# Editing an antibody against an HNH endonuclease

The target is an HNH endonuclease, a type of nucleic-acid-cutting enzyme, or possibly one domain of it.

Target sequence: MKLEIELVPKTAWFTNLRSHLSKSNWDVVRKKCYAKANYKCEICGGKGTKHPVECHEIWDFGNGKITLKGLIALCPSCHEVKHIGLAGIRGRGEIALRHFMKVNGVSRQIAEQYVKEAFALYHERSKREKWELDVRYLDEYLSND

The binder is an antibody Fv with these starting sequences: VH: QVQLVQSGAEVKKPGASVKVSCKASGYTFTKHGIHWVRQAPGQGLEWIGKIRPDNGETHFNQKFEDRATLTVDRSTSTVYMELSSLRSEDTAVYYCAKRLFLSFGYWGQGTTVTVSS VL: DIQMTQSPSSLSASVGDRVTITCRTSGNVERELAWYQQKPGKAPKLLIYNADLLGDAVPSRFSGSGSGTDYTLTISSLQPEDFATYYCQHNISYPRTFGGGTKVEIK

This is the structural model for those sequences.
């Protein structure tokens, strides 16, 4: 899948960089992320109307450890797909699913099965109560200090 | 393996200068600043300053700004800290440090500088 | 400059005790706060970064918390190897500054 869904476990809701970094460090990280992508979505090549792209974390989940593997610039529509559970709560689930289908070139049946599997993995990972966060990837983003 | 290896112990008289080296290995030397921290006997930790190896830009603790000099030899991946006009209160262990996890995750072994008449 | 007020300056505790060390900052350090352990004759070792994240191979009995100007290091069950001096340090601005240290002695 060109556009993948990555659901953060219920027990790891705190695993966003913005909540763990100072405002100044987050601003450096996100602006570098945007500029590296030339302010275009790295998945679909599109951009939003007010904000061309948003900075999204690429997490690896394994053995009680959540590791930052990268940062990706996403248009709001691709970013909404990454958070399809929240999109559903906001009444935007169908819009997000159609975007997923369009970007990946897949049928509704394939898309719905993929989403079901993504939620199954989310529920399995959410059984673990304690996670360790590793963000050493950011040392290269903030390397001038 | 990131390593910071410092030069050996120094004994100096008041008014002299000391130059401590910190040789870095195991990472891209120019991508990370090198910081200097000292610790007087029985005392806490005191930040001296840092240098960017890529362009030589420095920041100093105001306390040391007029006596401390940081320089880089990029060909040997080595930073030098020089402290002039030494006083007995400059007697300390001097450390270099590099960032990991946005904090001082790597430290040199320390260099003892003794200032006595 | 941001002043770092660490308390207590020293404490004595028994193996198995819960130990709490505090660090108060004169300005908001936005959770850019680290804790270090230092044993005699050794360089400091990073324990906690960004207020509450564990460094490499740090035992889970160590934890950090806090925000704004008030931060805490907790050792949930003190072990003999935890005899050391502990320092807080902020990374929000220059100069970097350290707390005065807390010496932990095992009874």
């Amino acid at each position: 899948m060109k556009l993948e869904i990555e659901l953060v476990p219920k027990t790891a809701w705190f695993t966003n960089l913005r909540s763990h970094l100072s405002k100044s460090n987050w601003d450096v990280v996100r602006k570098k992320c945007y500029a590296k992508a030339n302010y275009k979505c790295e998945i679909c090549g599109g951009k939003g109307t007010k904000h061309p792209v948003e900075c999204h974390e690429i997490w690896d989940f394994g053995n009680g450890k959540i590791t930052l593997k990268g940062l990706i610039a996403l248009c709001p529509s691709c970013h909404e797909v990454k958070h399809i559970g929240l999109a559903g709560i906001r009444g935007r689930g169908e819009i997000a699913l159609r975007h997923f289908m369009k970007v990946n070139g897949v049928s509704r049946q394939i898309a719905e099965q993929y989403v079901k599997e993504a939620f199954a993995l989310y529920h399995e990972r959410s059984k673990r109560e304690k996670w360790e966060l590793d963000v050493r990837y950011l040392d290269e983003y903030l390397s001038n200090d | 393996q990131v390593q910071l290896v410092q030069s050996g112990a120094e004994v100096k008289k008041p008014g002299a200068s000391v130059k401590v080296s910190c040789k870095a290995s195991g990472y891209t030397f120019t991508k990370h600043g090198i910081h200097w921290v000292r610790q007087a006997p029985g005392q806490g930790l005191e930040w001296i300053g840092k240098i960017r190896p890529d362009n030589g830009e420095t920041h100093f603790n105001q306390k040391f700004e007029d006596r401390a000099t940081l320089t880089v030899d990029r060909s040997t991946s080595t930073v030098y800290m020089e402290l002039s006009s030494l006083r007995s209160e400059d007697t300390a262990v001097y450390y270099c440090a590099k960032r990991l996890f946005l904090s001082f995750g790597y430290w040199g072994q320390g260099t003892t500088v003794t200032v006595s008449s | 400059d941001i002043q770092m007020t660490q308390s207590p300056s020293s404490l004595s505790a028994s193996v198995g005790d819960r130990v709490t060390i505090t660090c108060r900052t004169s300005g908001n350090v936005e959770r850019e706060l680290a804790w270090y352990q230092q044993k005699p004759g050794k360089a400091p070792k990073l324990l906690i970064y960004n207020a509450d994240l564990l460094g490499d191979a740090v035992p889970s009995r160590f934890s950090g918390s806090g925000s704004g100007t008030d931060y805490t290091l907790t050792i949930s069950s003190l072990q003999p190897e935890d005899f050391a001096t502990y320092y807080c340090q902020h990374n929000i601005s220059y100069p970097r500054t350290f707390g005065g240290g807390t010496k932990v002695e095992i009874k």

The site combines a largely helical stretch, His20 to Asn25, with the target's C-terminal end, Glu132 to Asp145. Numbering is sequential along each chain, without an antibody numbering scheme. Antibody residues are marked heavy-chain or light-chain; all others are the target's.

Every structure and outcome here is a computed prediction, not a laboratory measurement. Each variant is made from and compared with the current lead, initially the starting design.

## Variant 1

Problem: Heavy-chain Lys31 grazes Glu140, Ser143 and Asn144. Light-chain Glu30 packs against Ser22 and hydrogen-bonds to Lys23's backbone. What does heavy-chain p.Lys31Ser / light-chain p.Glu30Gly do to predicted affinity?

Solution: It reduces it sharply. Heavy-chain Ser31 gains a backbone hydrogen bond to Ser143, but light-chain Gly30 only brushes Ser22, and heavy-chain Arg99 loses its Asp139 salt bridge. Removing the glutamate side chain may loosen the hold on the helix.

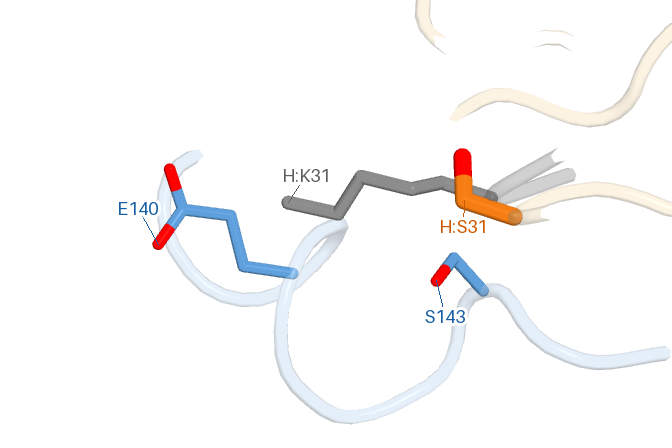
Heavy-chain p.Lys31Ser near Glu140 and Ser143, with the old side chain gray, the new one orange and target residues blue. Here and below, any dashes link polar atoms that lie close in one sampled model; the text goes by what most predictions agree on, which may be fewer bonds.

## Variant 2

Problem: Heavy-chain Phe101 rests against Asp134 and Arg136, its backbone bonding to Asp139. Light-chain Tyr94 hydrogen-bonds to Asp145. Is heavy-chain p.Phe101Leu / light-chain p.Tyr94Phe a good or bad idea for predicted binding?

Solution: A bad idea; predicted binding drops. Heavy-chain Leu101 keeps the backbone bond and shifts onto Leu138 and Asp139. Light-chain Phe94, lacking the hydroxyl, loses Asp145, which plausibly contributes.

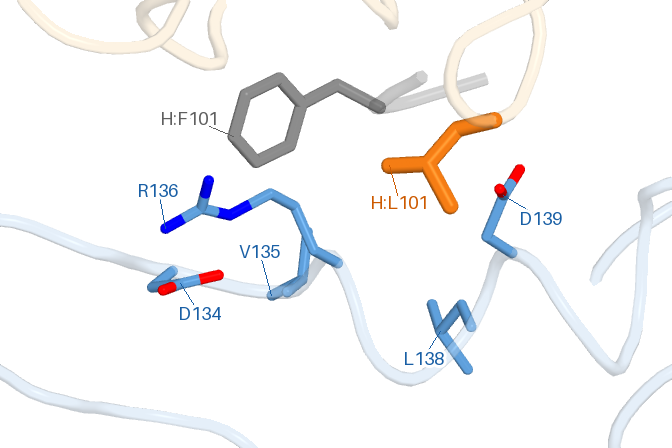
Heavy-chain p.Phe101Leu beside Asp134, Arg136, Leu138 and Asp139.

## Variant 3

Problem: Light-chain Glu32 hydrogen-bonds to Ser22 and Asn25, while light-chain Leu54 skims Glu132. What does light-chain p.Glu32Asp/p.Leu54Arg do to modelled binding?

Solution: It strengthens modelled binding, and this variant becomes the current lead. Light-chain Asp32 keeps only the Asn25 bond, and light-chain Arg54 has no stable partner. Light-chain Asp52 gains a hydrogen bond to His20, so the shorter acid may let the helix settle differently.

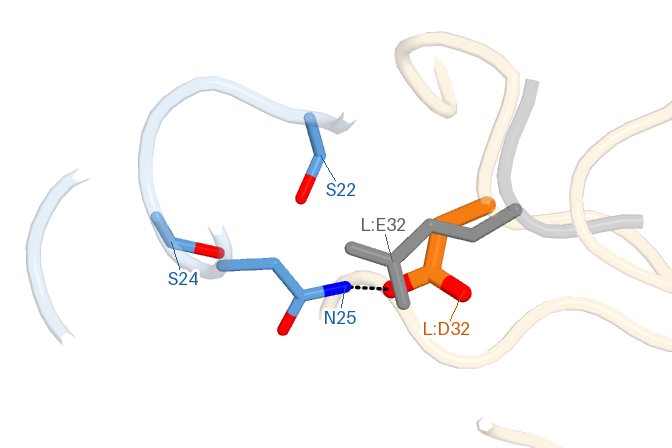
Light-chain p.Glu32Asp beside Ser22, Ser24 and Asn25.

## Variant 4

Problem: Heavy-chain His32 lies against Ser143, and light-chain Asp56 forms a salt bridge with Arg136. Consider heavy-chain p.His32Tyr / light-chain p.Asp56Glu. Does it raise, lower or preserve predicted binding?

Solution: It raises it, and both edits join the current lead. Heavy-chain Tyr32 packs against Ser143 and Asp139 and hydrogen-bonds to the latter. Its longer reach probably outweighs the lost salt bridge, as light-chain Glu56 only grazes Arg136.

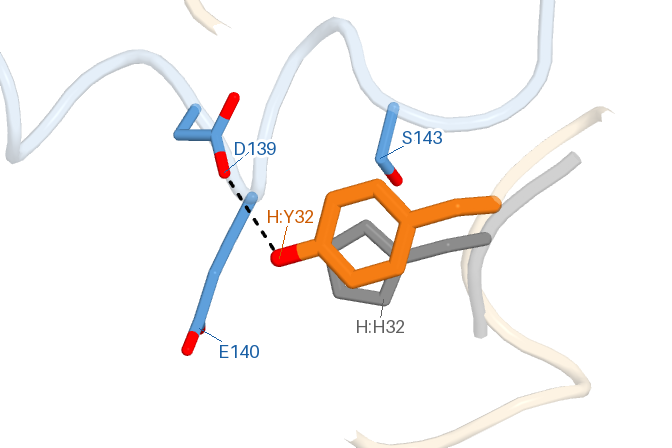
Heavy-chain p.His32Tyr beside Asp139, Glu140 and Ser143.

## Variant 5

Problem: Light-chain Asp32 hydrogen-bonds to Asn25, and light-chain Asp52 to His20. How does light-chain p.Asp32Glu/p.Asp52Asn affect predicted affinity?

Solution: It reduces it greatly. Light-chain Glu32 regains Ser22 while keeping Asn25, but light-chain Asn52 scarcely reaches His20. The histidine may prefer a charged partner, or the longer glutamate may shift the fit.

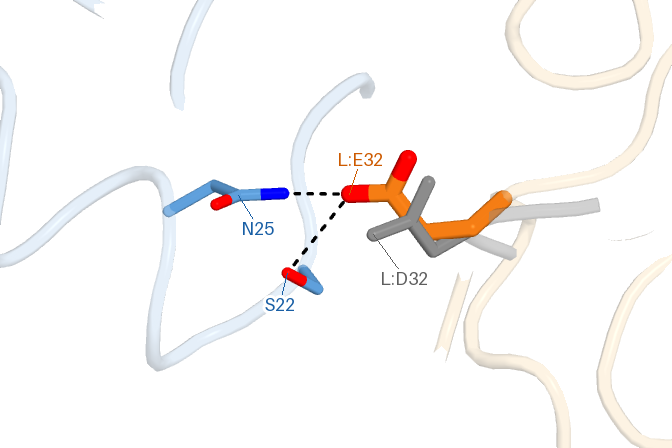
Light-chain p.Asp32Glu beside Ser22 and Asn25.

## Variant 6

Problem: Light-chain Asp32 bonds to Asn25, and light-chain Arg96 forms a salt bridge with Asp145. Light-chain p.Asp32Ala/p.Arg96Tyr: good or bad idea for modelled binding?

Solution: Bad; modelled binding falls steeply. Neither new residue holds a lasting contact. Giving up polar links to both parts of the site is the likely cost.

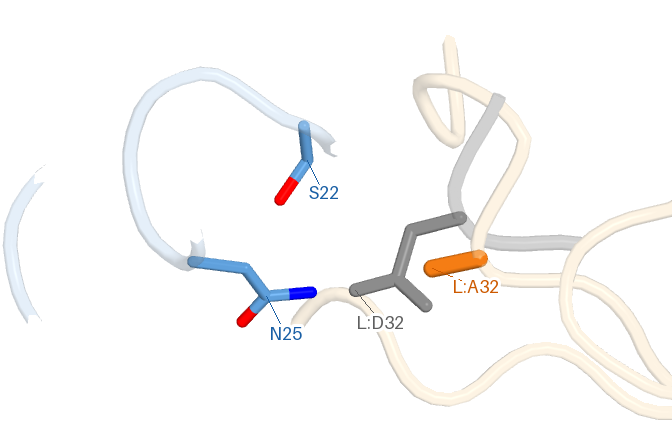
Light-chain p.Asp32Ala near Ser22 and Asn25.

## Variant 7

Problem: Light-chain Arg31 brushes His20, to which light-chain Asp52 hydrogen-bonds. What does light-chain p.Arg31Thr/p.Asp52Ser do to predicted binding?

Solution: It weakens it. Light-chain Thr31 only skims His20 and Ser22, and the short, neutral light-chain Ser52 loses contact. Together with variant 5, this suggests the aspartate's bond to His20 matters.

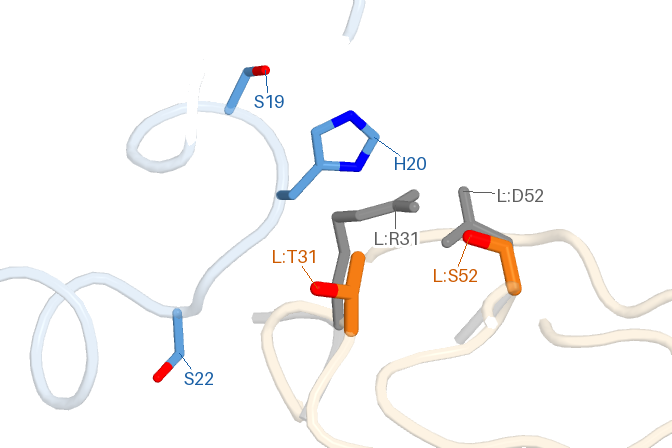
Light-chain p.Arg31Thr/p.Asp52Ser near Ser19, His20 and Ser22.

## Variant 8

Problem: Heavy-chain Leu102 packs against Leu142, and in the current lead light-chain Arg54 now forms a salt bridge with Glu132. Consider heavy-chain p.Leu102Phe / light-chain p.Arg54Gln. Does predicted binding rise, fall or hold?

Solution: It falls substantially. Heavy-chain Phe102 reaches Leu21 and Asn25 as well as Leu142, but heavy-chain Arg99 loses its bond to Leu142's backbone. Neutral light-chain Gln54 gives up Glu132. Crowding by the ring, the lost charge pair or both could be responsible.

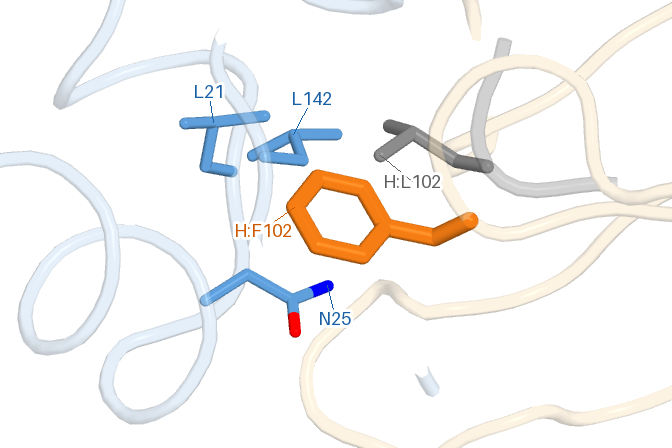
Heavy-chain p.Leu102Phe among Leu21, Asn25 and Leu142.

## Variant 9

Problem: Heavy-chain Arg99 hydrogen-bonds to the backbones of Leu142 and Asp145, and heavy-chain Leu102 rests on Leu142. What does heavy-chain p.Arg99Glu/p.Leu102Trp do to expected affinity?

Solution: It reduces it drastically. No reliable bound arrangement emerges, so new contacts cannot be read. Glutamate would probably be repelled by the target's acidic tail, and tryptophan may be too bulky.

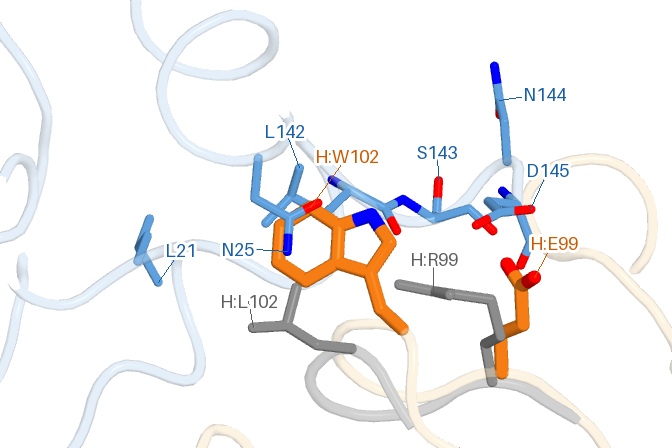
Heavy-chain p.Arg99Glu/p.Leu102Trp laid onto the earlier design's pose, near Leu21, Asn25, Leu142 and Asp145.

## Variant 10

Problem: Heavy-chain Leu100 grazes Asp139. Heavy-chain Phe101 packs against Arg136, its backbone bonding to Asp139. Is heavy-chain p.Leu100Phe/p.Phe101Val a good or bad idea for predicted binding?

Solution: A good idea; predicted affinity rises, and this becomes the current lead. Heavy-chain Phe100 packs against Arg136, heavy-chain Val101 contacts Arg136 and Leu138, and heavy-chain Arg52 gains a salt bridge to Asp145. Moving the ring one position may cover the arginine while letting a compact hydrophobic side chain meet the leucine.

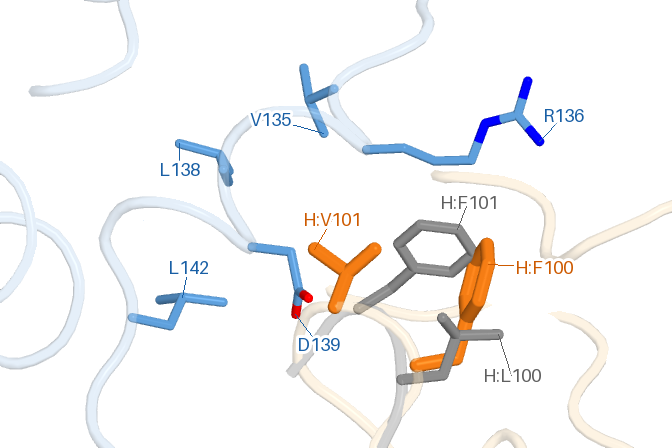
Heavy-chain p.Leu100Phe/p.Phe101Val beside Arg136, Leu138 and Asp139.

## Variant 11

Problem: Heavy-chain Arg52 lies against Asn144 and pairs with Asp145, while light-chain Asp32 bonds to Asn25. What does heavy-chain p.Arg52Asn / light-chain p.Asp32Leu do to modelled binding?

Solution: It weakens it markedly. Heavy-chain Asn52 retains only the Asn144 packing, and light-chain Leu32 just brushes Ser22 and Asn25. A neutral amide cannot form the salt bridge, nor leucine the hydrogen bond, and both losses may count.

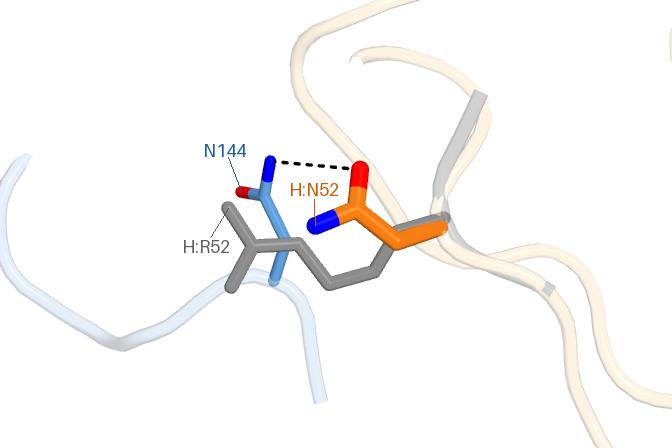
Heavy-chain p.Arg52Asn near Asn144, with the old binder laid onto the new pose.

## Variant 12

Problem: Light-chain Arg31 skims His20, and light-chain Asn50 hydrogen-bonds to that residue's backbone. Consider light-chain p.Arg31Ile/p.Asn50Tyr. Does it raise, lower or preserve predicted binding?

Solution: It lowers it greatly. Light-chain Ile31 packs against His20, while light-chain Tyr50 trades the backbone bond for Leu21 packing and an Asn25 hydrogen bond. Heavy-chain Gly33 and Arg52 lose links to Asn144 and Asp145, suggesting that the added bulk shifts the whole antibody.

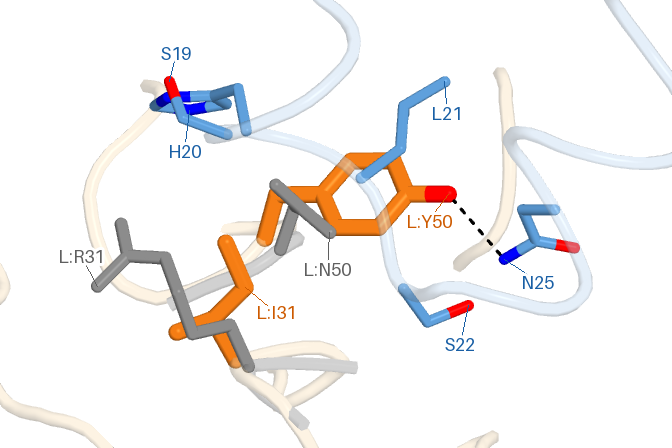
Light-chain p.Arg31Ile/p.Asn50Tyr beside His20, Leu21 and Asn25.

## Variant 13

Problem: Heavy-chain Phe100 rests on Arg136, and light-chain Tyr49, in the framework, on Val135. How does heavy-chain p.Phe100Tyr / light-chain p.Tyr49Trp affect predicted affinity?

Solution: It reduces it. Both larger rings keep their partners, so direct contacts explain little. Links to His20, Glu132 and Asp145 disappear elsewhere, perhaps through a subtle displacement.

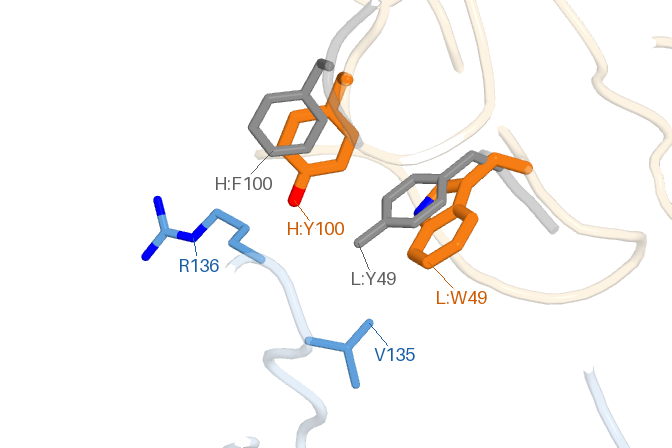
Heavy-chain p.Phe100Tyr / light-chain p.Tyr49Trp beside Val135 and Arg136.

## Variant 14

Problem: Heavy-chain Tyr32 hydrogen-bonds to Asp139, and heavy-chain Val101 packs against Arg136 and Leu138. Heavy-chain p.Tyr32Asn/p.Val101Gln: good or bad idea for predicted binding?

Solution: Bad; predicted binding drops. Heavy-chain Asn32 only grazes Ser143 and Asn144. Heavy-chain Gln101 keeps Arg136 and gains a backbone bond to Asp139, but leaves Leu138. Asparagine seems too short to replace tyrosine, and polar glutamine may suit the leucine poorly.

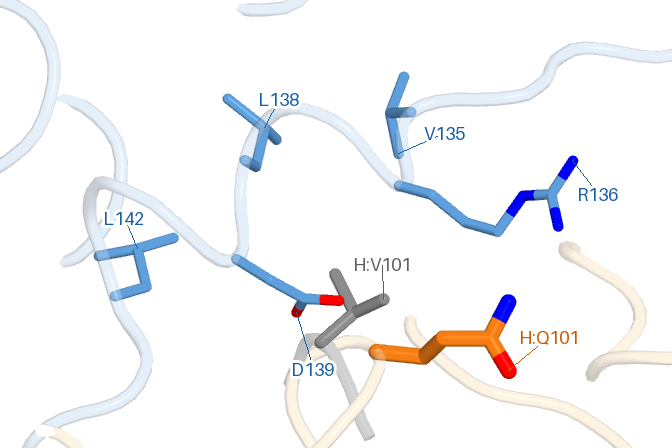
Heavy-chain p.Val101Gln beside Arg136, Leu138 and Asp139.

## Variant 15

Problem: Heavy-chain Lys31 brushes Glu140, Ser143 and Asn144, and light-chain Ile92 brushes Ser22 and Ser24. What does heavy-chain p.Lys31Gln / light-chain p.Ile92His do to predicted binding?

Solution: Nothing notable; predicted binding holds about steady, and the current lead stays. Heavy-chain Gln31 remains peripheral and light-chain His92 makes no stable contact, so these positions probably contribute little. Heavy-chain Arg52 loses its salt bridge and heavy-chain Val101 its Leu138 packing, which cautions against treating either as essential.

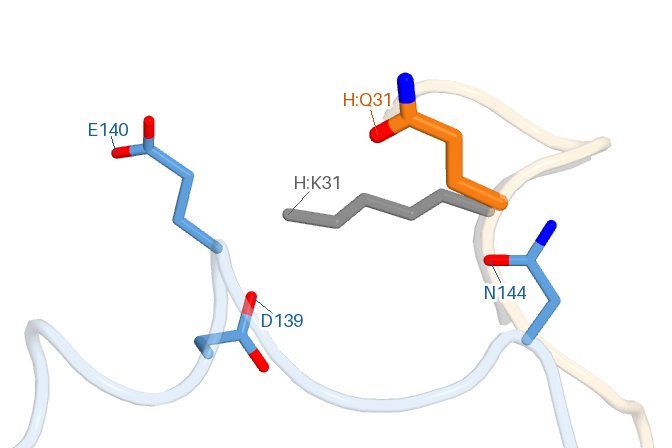
Heavy-chain p.Lys31Gln near Asp139, Glu140 and Asn144.

## The final design

Variant 10 is the best overall, predicted to bind far better than the start, with a confidently modelled interface. It carries heavy-chain p.His32Tyr/p.Leu100Phe/p.Phe101Val and light-chain p.Glu32Asp/p.Leu54Arg/p.Asp56Glu.

Final sequences: VH: QVQLVQSGAEVKKPGASVKVSCKASGYTFTKYGIHWVRQAPGQGLEWIGKIRPDNGETHFNQKFEDRATLTVDRSTSTVYMELSSLRSEDTAVYYCAKRFVLSFGYWGQGTTVTVSS VL: DIQMTQSPSSLSASVGDRVTITCRTSGNVERDLAWYQQKPGKAPKLLIYNADLRGEAVPSRFSGSGSGTDYTLTISSLQPEDFATYYCQHNISYPRTFGGGTKVEIK

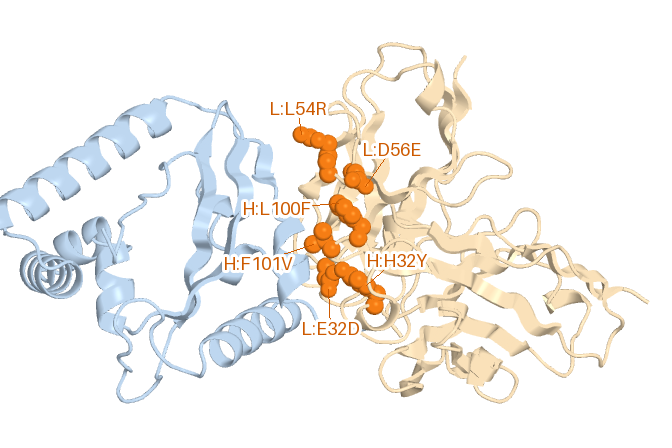
The whole final complex, with the target pale blue, the binder pale orange and side chains that differ from the start as orange spheres.

## What this target wants

Because the edits come in pairs, preferences at single positions remain inferences.

At the acidic tail, the predictions favor positive charges and hydrogen-bond donors: heavy-chain Arg99 and Tyr32 for Asp139, and heavy-chain Lys50 and Arg52 for Asp145. Just upstream they favor hydrophobic packing of moderate size, with heavy-chain Phe100 on Arg136, heavy-chain Val101 by Leu138, heavy-chain Leu102 on Leu142 and light-chain Tyr49 on Val135. Light-chain Arg54 supplies a countercharge for Glu132.

Along the helical stretch, they favor polar side chains: light-chain Asp32 for Asn25, light-chain Asn50 and Asp52 for His20, and light-chain Glu30 for Ser22 and Lys23.

They disfavor removing these polar partners, putting an acid at heavy-chain 99, or placing bigger aromatic side chains at heavy-chain 102 or light-chain 49 and 50. Extra contacts at one position often accompany a poorer predicted fit overall.